# Shaping a nanobody against a TfoX/Sxy family protein

A tryptophan stands out on this stretch of the target, the only aromatic side chain among aliphatic, polar and charged neighbours on helices and a short loop. The target is a TfoX/Sxy family DNA transformation protein from Actinospicaceae, possibly just one domain of it, and the binder is a 114-residue nanobody.

Target sequence: MGTVIHGLSIDRAVNIGPVLSARLRSVGIESLEQLKRQGALEVWQLIAEQTPPEECVHTLLALEGAIRATRWTAIDQAERDRLVAAAGLDG

Starting nanobody: QVQLQESGGGLVQAGGSLRLSCAASGSISDAIAVGWYRQAPGKQREFVAISFRSFENYAGSVKGRFTISRDNAKNTVYLQMNSLEPEDTAVYYCNVKIGGRSYWGQGTQVTVSA

Backbone model:
């Protein structure tokens, strides 16, 4: 690639498929560095309106996994529970 | 219900400046985000700027030239647009996110001539 990118393009980050990538770009998140700067919970709140209710937990965890450069299923259960609770999704 | 009305658009020569205003019919102090989007003829609406609490994000094409701000006391969101280019020509829409809901204005036309 001949293009210099400040941080990995968001559509190439772990856990980020085409649909989630489009939602992130709609709120100005175009790179992994930008996602890291804002944080998973804040970015999740920005795109929540676009996210079907049944995808909310998965989306939150996908964003956190992307920040950690790991599959979201590799985040330990205690940490996943804390994130879900912080988002008000535990129920 | 919050109604939004944009103003301040118009015709400007390249290199010029415009300040867009978005007046809200109710309080925006509880908004989790305020933003600006634009749509050129034949294109999809695209993100321009968003302010989330104390953080702001801009589309790469406008970064350094455009500044979003808000005045909660006046229930108004602003977009300062400097160094305008013909490619900035579009209808600009204000967006406010409150209580899990998005509110949109009707849009204001910005036309930048070469």
């Amino acid at each position: 690639m001949g293009t210099v990118i400040h941080g990995l393009s968001i559509d190439r980050a772990v856990n980020i498929g085409p649909v989630l990538s489009a939602r992130l770009r709609s709120v100005g998140i175009e790179s992994l560095e930008q996602l890291k700067r804002q944080g998973a919970l804040e970015v999740w709140q920005l795109i929540a309106e676009q996210t079907p209710p049944e995808e909310c937990v998965h989306t939150l965890l996908a964003l956190e996994g992307a920040i950690r450069a790991t599959r979201w299923t590799a985040i330990d259960q205690a940490e996943r529970d804390r994130l879900v609770a912080a988002a008000g999704l535990d129920g | 219900q919050v109604q939004l009305q944009e103003s301040g658009g118009g015709l400007v020569q390249a290199g010029g400046s415009l300040r867009l205003s978005c007046a809200a019919s109710g309080s925006i102090s509880d908004a989790i985000a305020v933003g600006w989007y634009r749509q050129a003829p034949g294109k999809q609406r695209e993100f321009v700027a968003i302010s989330f609490r104390s953080f702001e994000n801009y589309a790469g094409s406008v970064k350094g030239r455009f500044t979003i701000s808000r005045d909660n006391a006046k229930n108004t969101v602003y977009l300062q647009m400097n160094s305008l280019e013909p490619e900035d020509t579009a209808v600009y829409y204000c967006n406010v996110k409150i209580g899990g809901r998005s509110y949109w204005g009707q849009g204001t036309q910005v036309t930048v001539s070469a």

All structures and outcomes here come from computation, and none from experiment. Each round edits the best design so far, called the parent sequence. Residues are numbered sequentially along each chain, without an antibody numbering scheme.

## The CDR3 and CDR2 loops

Round 1 makes the CDR3 edits I98Q/G99S/R101T/S102D, and for this variant predicted binding to the target deteriorates. The loop gives up a hydrophobic side chain and a positive charge while gaining a negative one. Neither version can be placed reliably on the target, so contacts cannot explain the drop. The starting design remains the parent sequence.

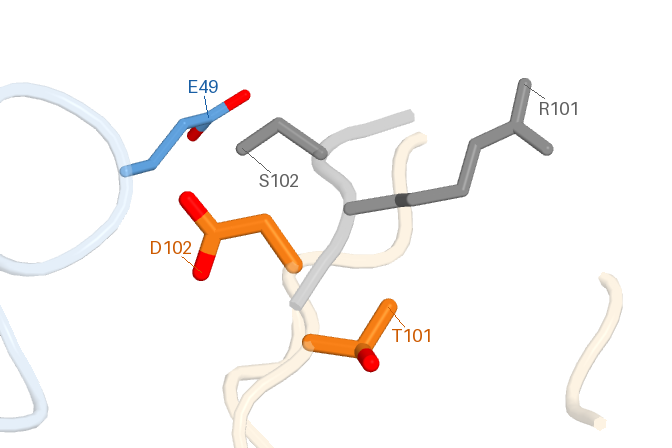
The binder's S102D and R101T edits near target E49, with old side chains in gray, new ones in orange and the target in blue. Throughout, dashed lines are the polar contacts of just the one model drawn; the text counts only contacts that most of the models share.

In round 2, G99S alone leaves predicted binding about unchanged. Serine restricts the backbone more than glycine does, but the nanobody's position stays uncertain with either, and the edit is set aside. The previous loss therefore probably involves the other edits in that set.

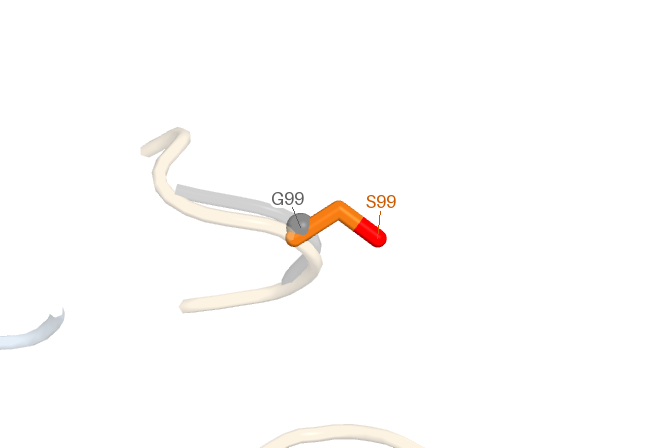
G99S, with the old binder laid onto the new pose and no target residue near enough to draw.

Round 3 tries S54D in CDR2, which, per the model, probably boosts affinity. The nanobody now settles into a credible position, with its D54 just grazing the target's R37 and Q38. A carboxylate near an arginine could offer some attraction, though such light contact makes this a tentative explanation. S54D joins the parent sequence.

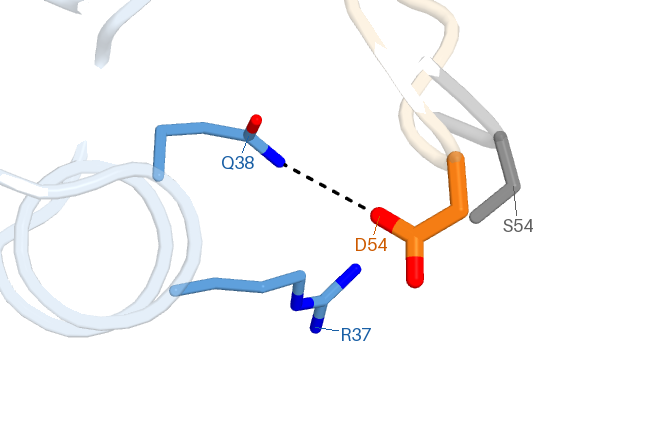
S54D beside target R37 and Q38, with the old binder laid onto the new pose.

For round 4's G100T variant, modelled binding probably persists unchanged. The CDR3 glycine has no consistent partner, whereas threonine rests against the target's A48. Meanwhile, the binder's K97 loses its salt bridge to target E49, so gain and loss may cancel. The edit is not kept.

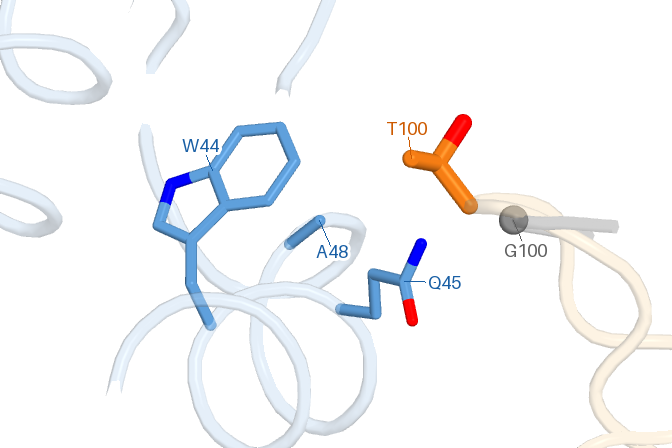
G100T with target W44, Q45 and A48.

In round 5, I50Y greatly weakens predicted binding. The binder's I50, in CDR2, lies against the target's V27, a pairing of aliphatic side chains. With tyrosine, no dependable arrangement of the complex emerges. The larger ring and its hydroxyl probably fit this hydrophobic spot poorly, and isoleucine stays.

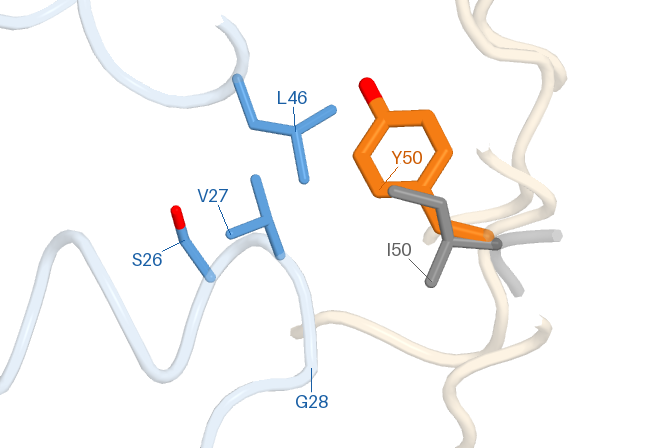
I50Y with target S26, V27, G28 and L46.

Round 6 brings R53Q, which the model suggests does not appreciably alter affinity. The CDR2 arginine both leans on the target's E42 and forms a salt bridge with it. Glutamine keeps the contact without the charge, so the salt bridge seems dispensable here. The parent sequence retains R53.

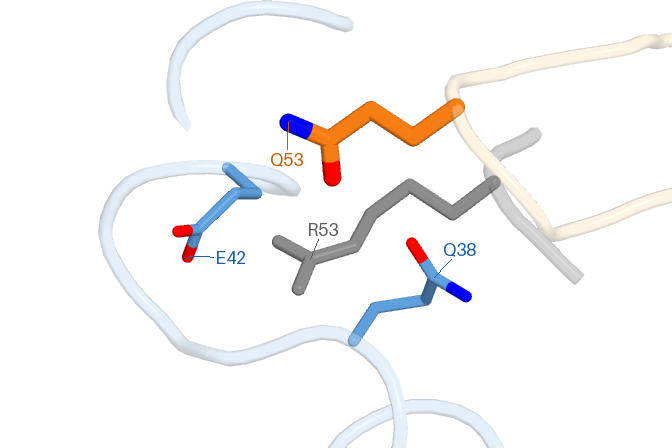
R53Q beside target Q38 and E42.

## The helical face around the target's Q38 and L46

Round 7 combines I32L/F52L/G99S/G100T, and binding is predicted to improve. In CDR1, L32 keeps isoleucine's contact with target Q45 and also reaches L46. In CDR2, the smaller L52 holds on to target Q38 and L46 but gives up phenylalanine's contacts with I29 and E42. In CDR3, where neither glycine has a steady partner, S99 brushes target Q45 and T100 settles against W44, Q45 and A48.

Better packing along this helix is a plausible reason. G99S and G100T each make little difference alone in earlier backgrounds, and neither leucine is tested alone, so no single edit earns the credit. All four are carried forward.

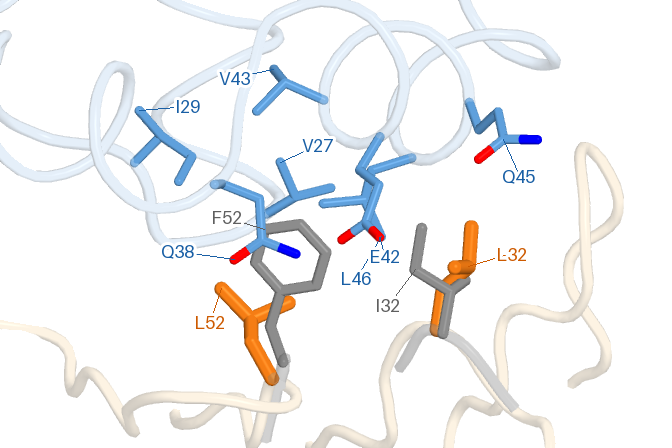
F52L and I32L among target residues including Q38, E42, Q45 and L46.

In round 8, L32K/L52W/F55L/Y58I weakens computed binding. The binder's K32 trades packing against target Q45 and L46 for a hydrogen bond to Q45. Its W52 spreads beyond target Q38 and L46 to I29, E42 and V43. Its L55 only skims target I29 and Q38, where phenylalanine rests on Q34 and R37, and position 58 stays at the fringe of target E30.

The binder's T100 also loses target W44. The tryptophan's wider reach does not rescue the set, though the blame cannot be assigned to one edit. None is kept.

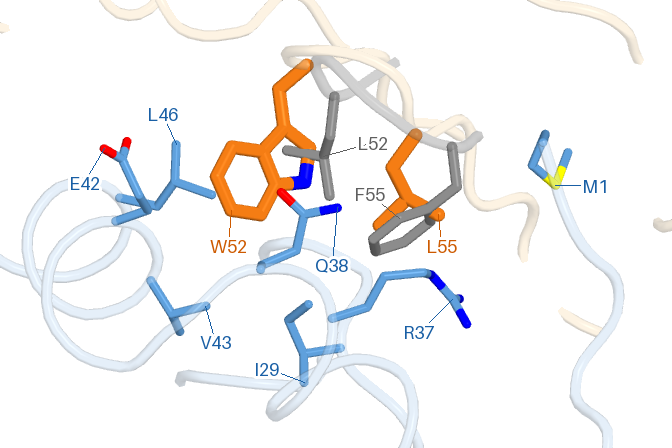
L52W and F55L with target residues including I29, R37, Q38, E42 and L46.

Round 9 tests N57R, which, per the model, probably lowers affinity. The CDR2 asparagine sits against the target's G28 and hydrogen bonds to its backbone and to Q34. Arginine still touches both residues, but loses those bonds and brings a positive charge close to target R37. Either change could be costly, and N57 stays.

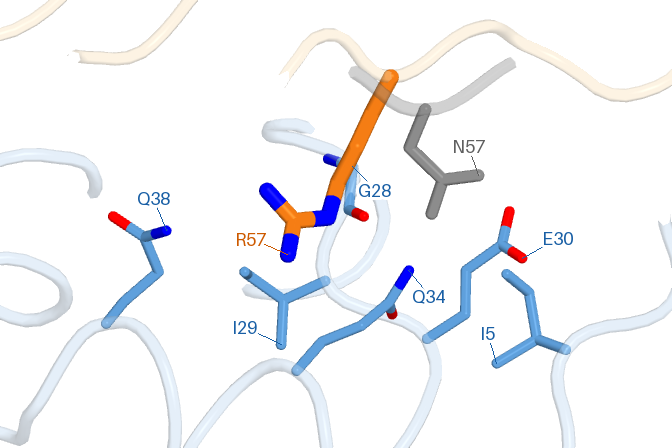
N57R with target residues including G28, I29, E30 and Q34.

For the L52I variant of round 10, predicted binding deteriorates. Leucine contacts the target's Q38 and L46, while isoleucine keeps only Q38. The two side chains are the same size, so branching nearer the backbone probably costs the hydrophobic contact. The parent sequence keeps L52.

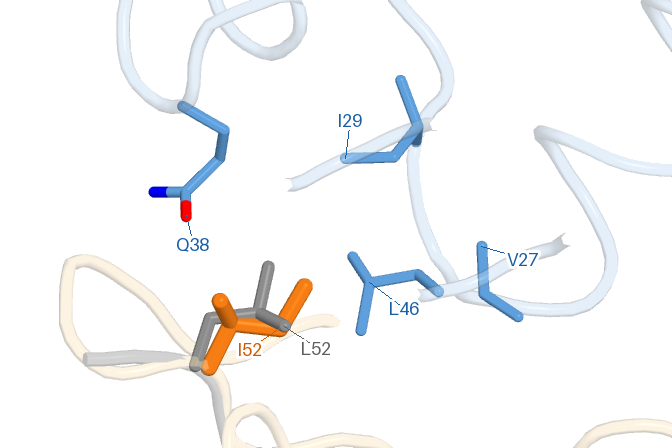
L52I with target V27, I29, Q38 and L46.

In round 11, L52F/R53G/T100G/S102D sharply weakens modelled binding. In the parent sequence, L52 meets target Q38 and L46, R53 pairs with target E42, T100 lies against target W44, Q45 and A48, and the backbone of S102 hydrogen bonds to target E49. The variant has no reliable placement and is dropped.

F52 and G100 both occur in an earlier design that docks convincingly, which casts some suspicion on the other edits. Glycine may loosen CDR2, and aspartate may repel target E49, but this round isolates neither.

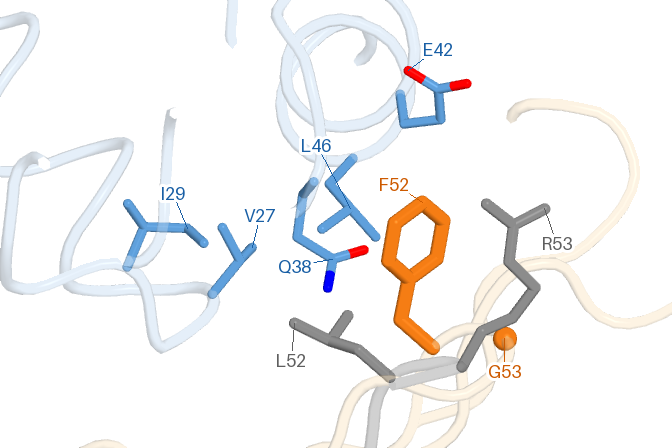
L52F and R53G with target V27, I29, Q38, E42 and L46.

## From the target's Q34 and R37 across to E49

Round 12 makes F55W, which the model expects to boost affinity. Tryptophan preserves the CDR2 phenylalanine's contacts with target Q34 and R37, extends to I29 and adds a hydrogen bond to Q38. The indole offers both a broader face and an NH donor, which seems to suit this partly polar surface. W55 enters the parent sequence.

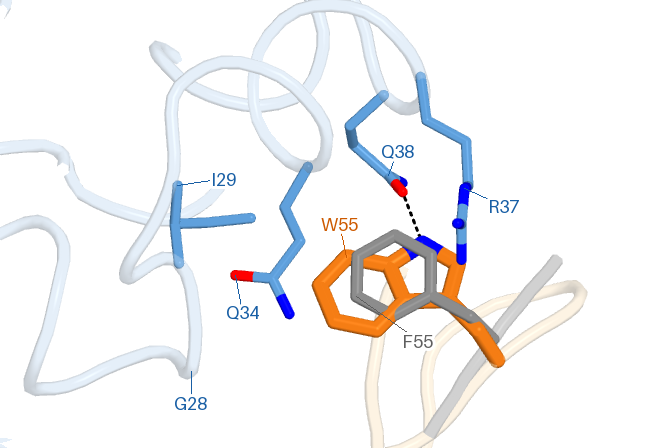
F55W with target G28, I29, Q34, R37 and Q38.

For round 13's S102H variant, predicted binding deteriorates severely. In the current parent sequence, this CDR3 serine hydrogen bonds to the target's E49 through both its backbone and its side chain. With histidine, the nanobody's position becomes uncertain, perhaps because a ring cannot reproduce the close geometry of a small hydroxyl. Serine stays.

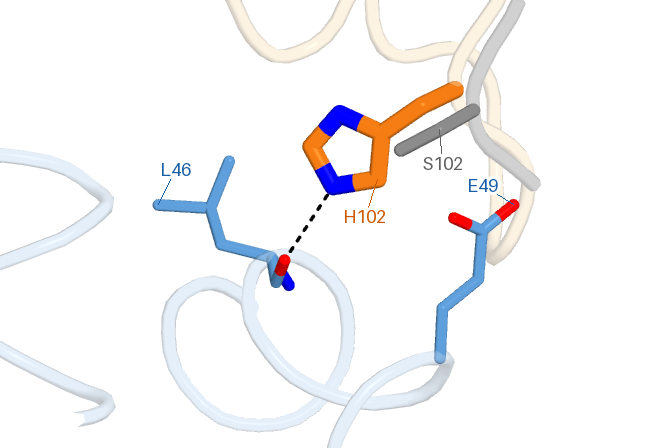
S102H near target L46 and E49.

In round 14, L32V weakens predicted binding by a wide margin. The binder's L32 now spans the target's E42, Q45 and L46, whereas the shorter valine reaches only L46. A new contact between framework F47 and target V27 does not compensate. Reach across this helix appears to matter, and leucine is retained.

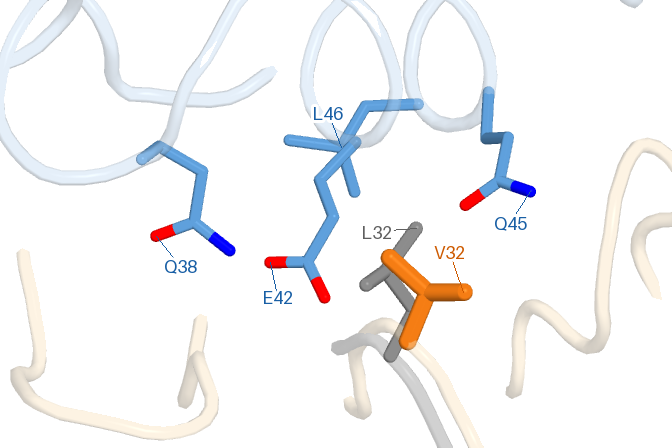
L32V with target Q38, E42, Q45 and L46.

Round 15 tries S102K, and per the model it probably lowers affinity a great deal. Lysine might look like a natural partner for the target's E49, yet serine's hydrogen bonds give way to a complex with no trustworthy arrangement. Together with the histidine result, this suggests that size and geometry count for more here than opposite charge. The edit is discarded.

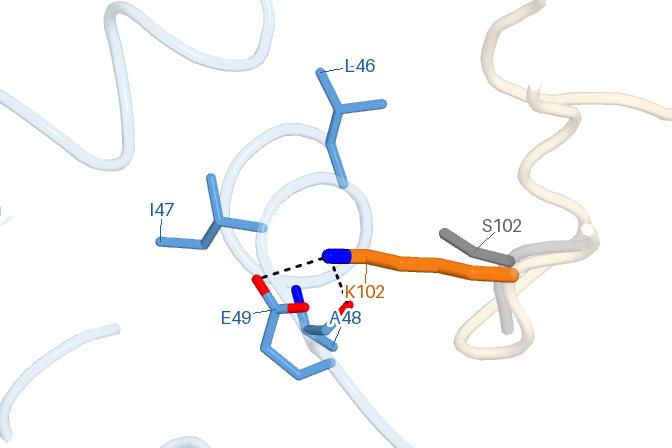
S102K with target L46, I47, A48 and E49.

## Around the target's V27 and the adjoining loop

For the A33L variant in round 16, computed binding deteriorates steeply. The CDR1 alanine makes only glancing contact with target L46, while leucine presses against both V27 and L46. However, the binder's F47 loses its contact with target G28. The added bulk may shift the surrounding interface out of place, and A33 stays.

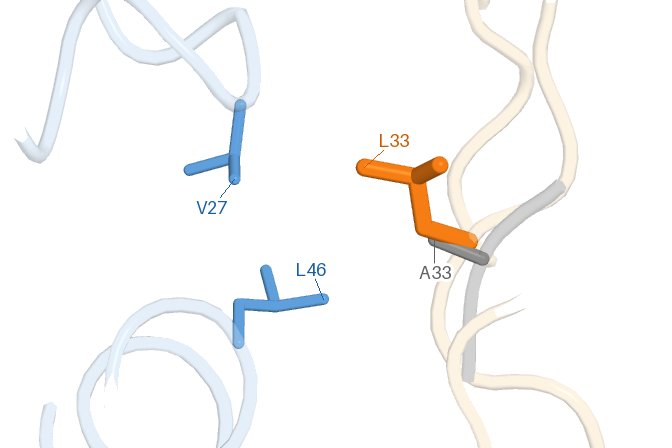
A33L with target V27 and L46.

In round 17, Y58A strengthens predicted binding. The CDR2 tyrosine has no lasting contact with the target, and alanine merely grazes target E30, so the contacts do not explain the gain. Removing the ring might let neighbouring residues settle better. A58 is carried forward.

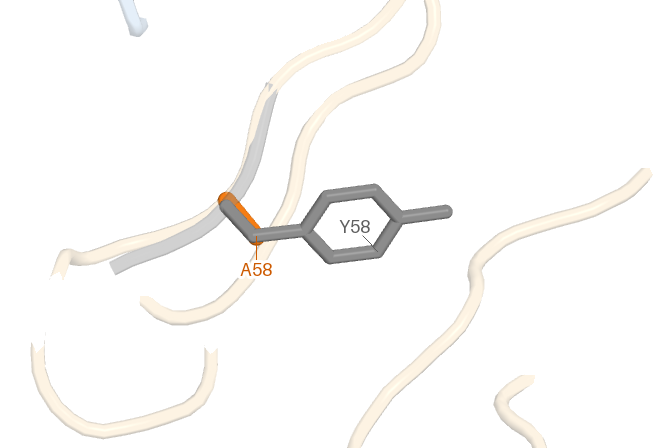
Y58A, with no target residue close enough to draw.

Round 18 tests W55H, which the model indicates probably lowers affinity. Histidine hydrogen bonds to the target's R37 and Q38 and rests against Q38, but gives up tryptophan's packing with I29, Q34 and R37. Elsewhere, the binder's D54 and K97 gain contacts with target R37 and V27, respectively. The broad ring seems to be worth more than these additions, and W55 stays.

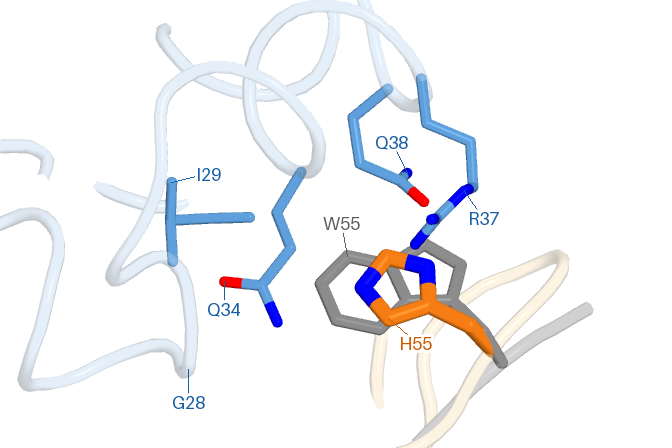
W55H with target G28, I29, Q34, R37 and Q38.

## The whole interface

The best design is the one from round 17, carrying I32L/F52L/S54D/F55W/Y58A/G99S/G100T. It is predicted to bind far better than the starting nanobody, and its interface is modelled with confidence.

Final nanobody: QVQLQESGGGLVQAGGSLRLSCAASGSISDALAVGWYRQAPGKQREFVAISLRDWENAAGSVKGRFTISRDNAKNTVYLQMNSLEPEDTAVYYCNVKISTRSYWGQGTQVTVSA

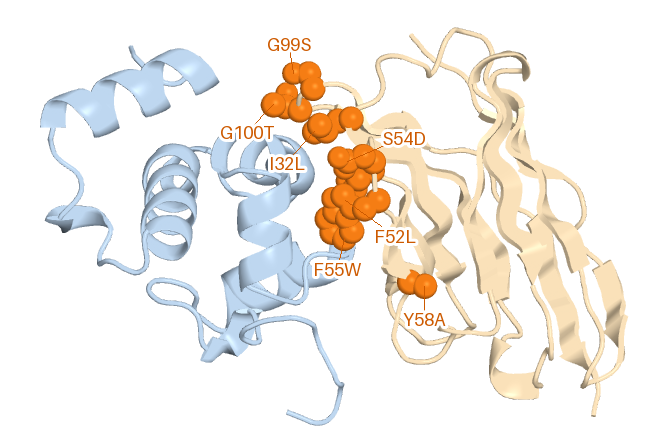
The final complex, with the target in pale blue, the binder in pale orange and side chains that differ from the start as orange spheres.

The predictions favor closely fitted aliphatic side chains over the target's V27 and L46: leucine at binder positions 32 and 52, isoleucine at 50, and a small alanine at 33. Beside them, they favor a broad aromatic with a hydrogen bond donor at 55, facing target I29, Q34, R37 and Q38. Aspartate at 54 and alanine at 58 also help, for less certain reasons.

Compact polar residues suit the edges, with the binder's N57 bonding to the backbone of target G28 and to E30, and its S102 to target E49. The binder's T100 lies against target W44, Q45 and A48, its K97 against L46, and its R53 pairs with E42, although glutamine does about as well there. The framework takes part too: Y37 bonds to the backbone of target S26, F47 covers target S26 through G28, and K63 forms a salt bridge with target E30.

The changes to avoid, by these predictions, are extra bulk at binder positions 33, 50 and 102, beta-branched replacements for the leucines at 32 and 52, a smaller ring at 55, and arginine at 57 near the target's R37. On this surface they favor a side chain that fits its place over one that simply touches more of the target.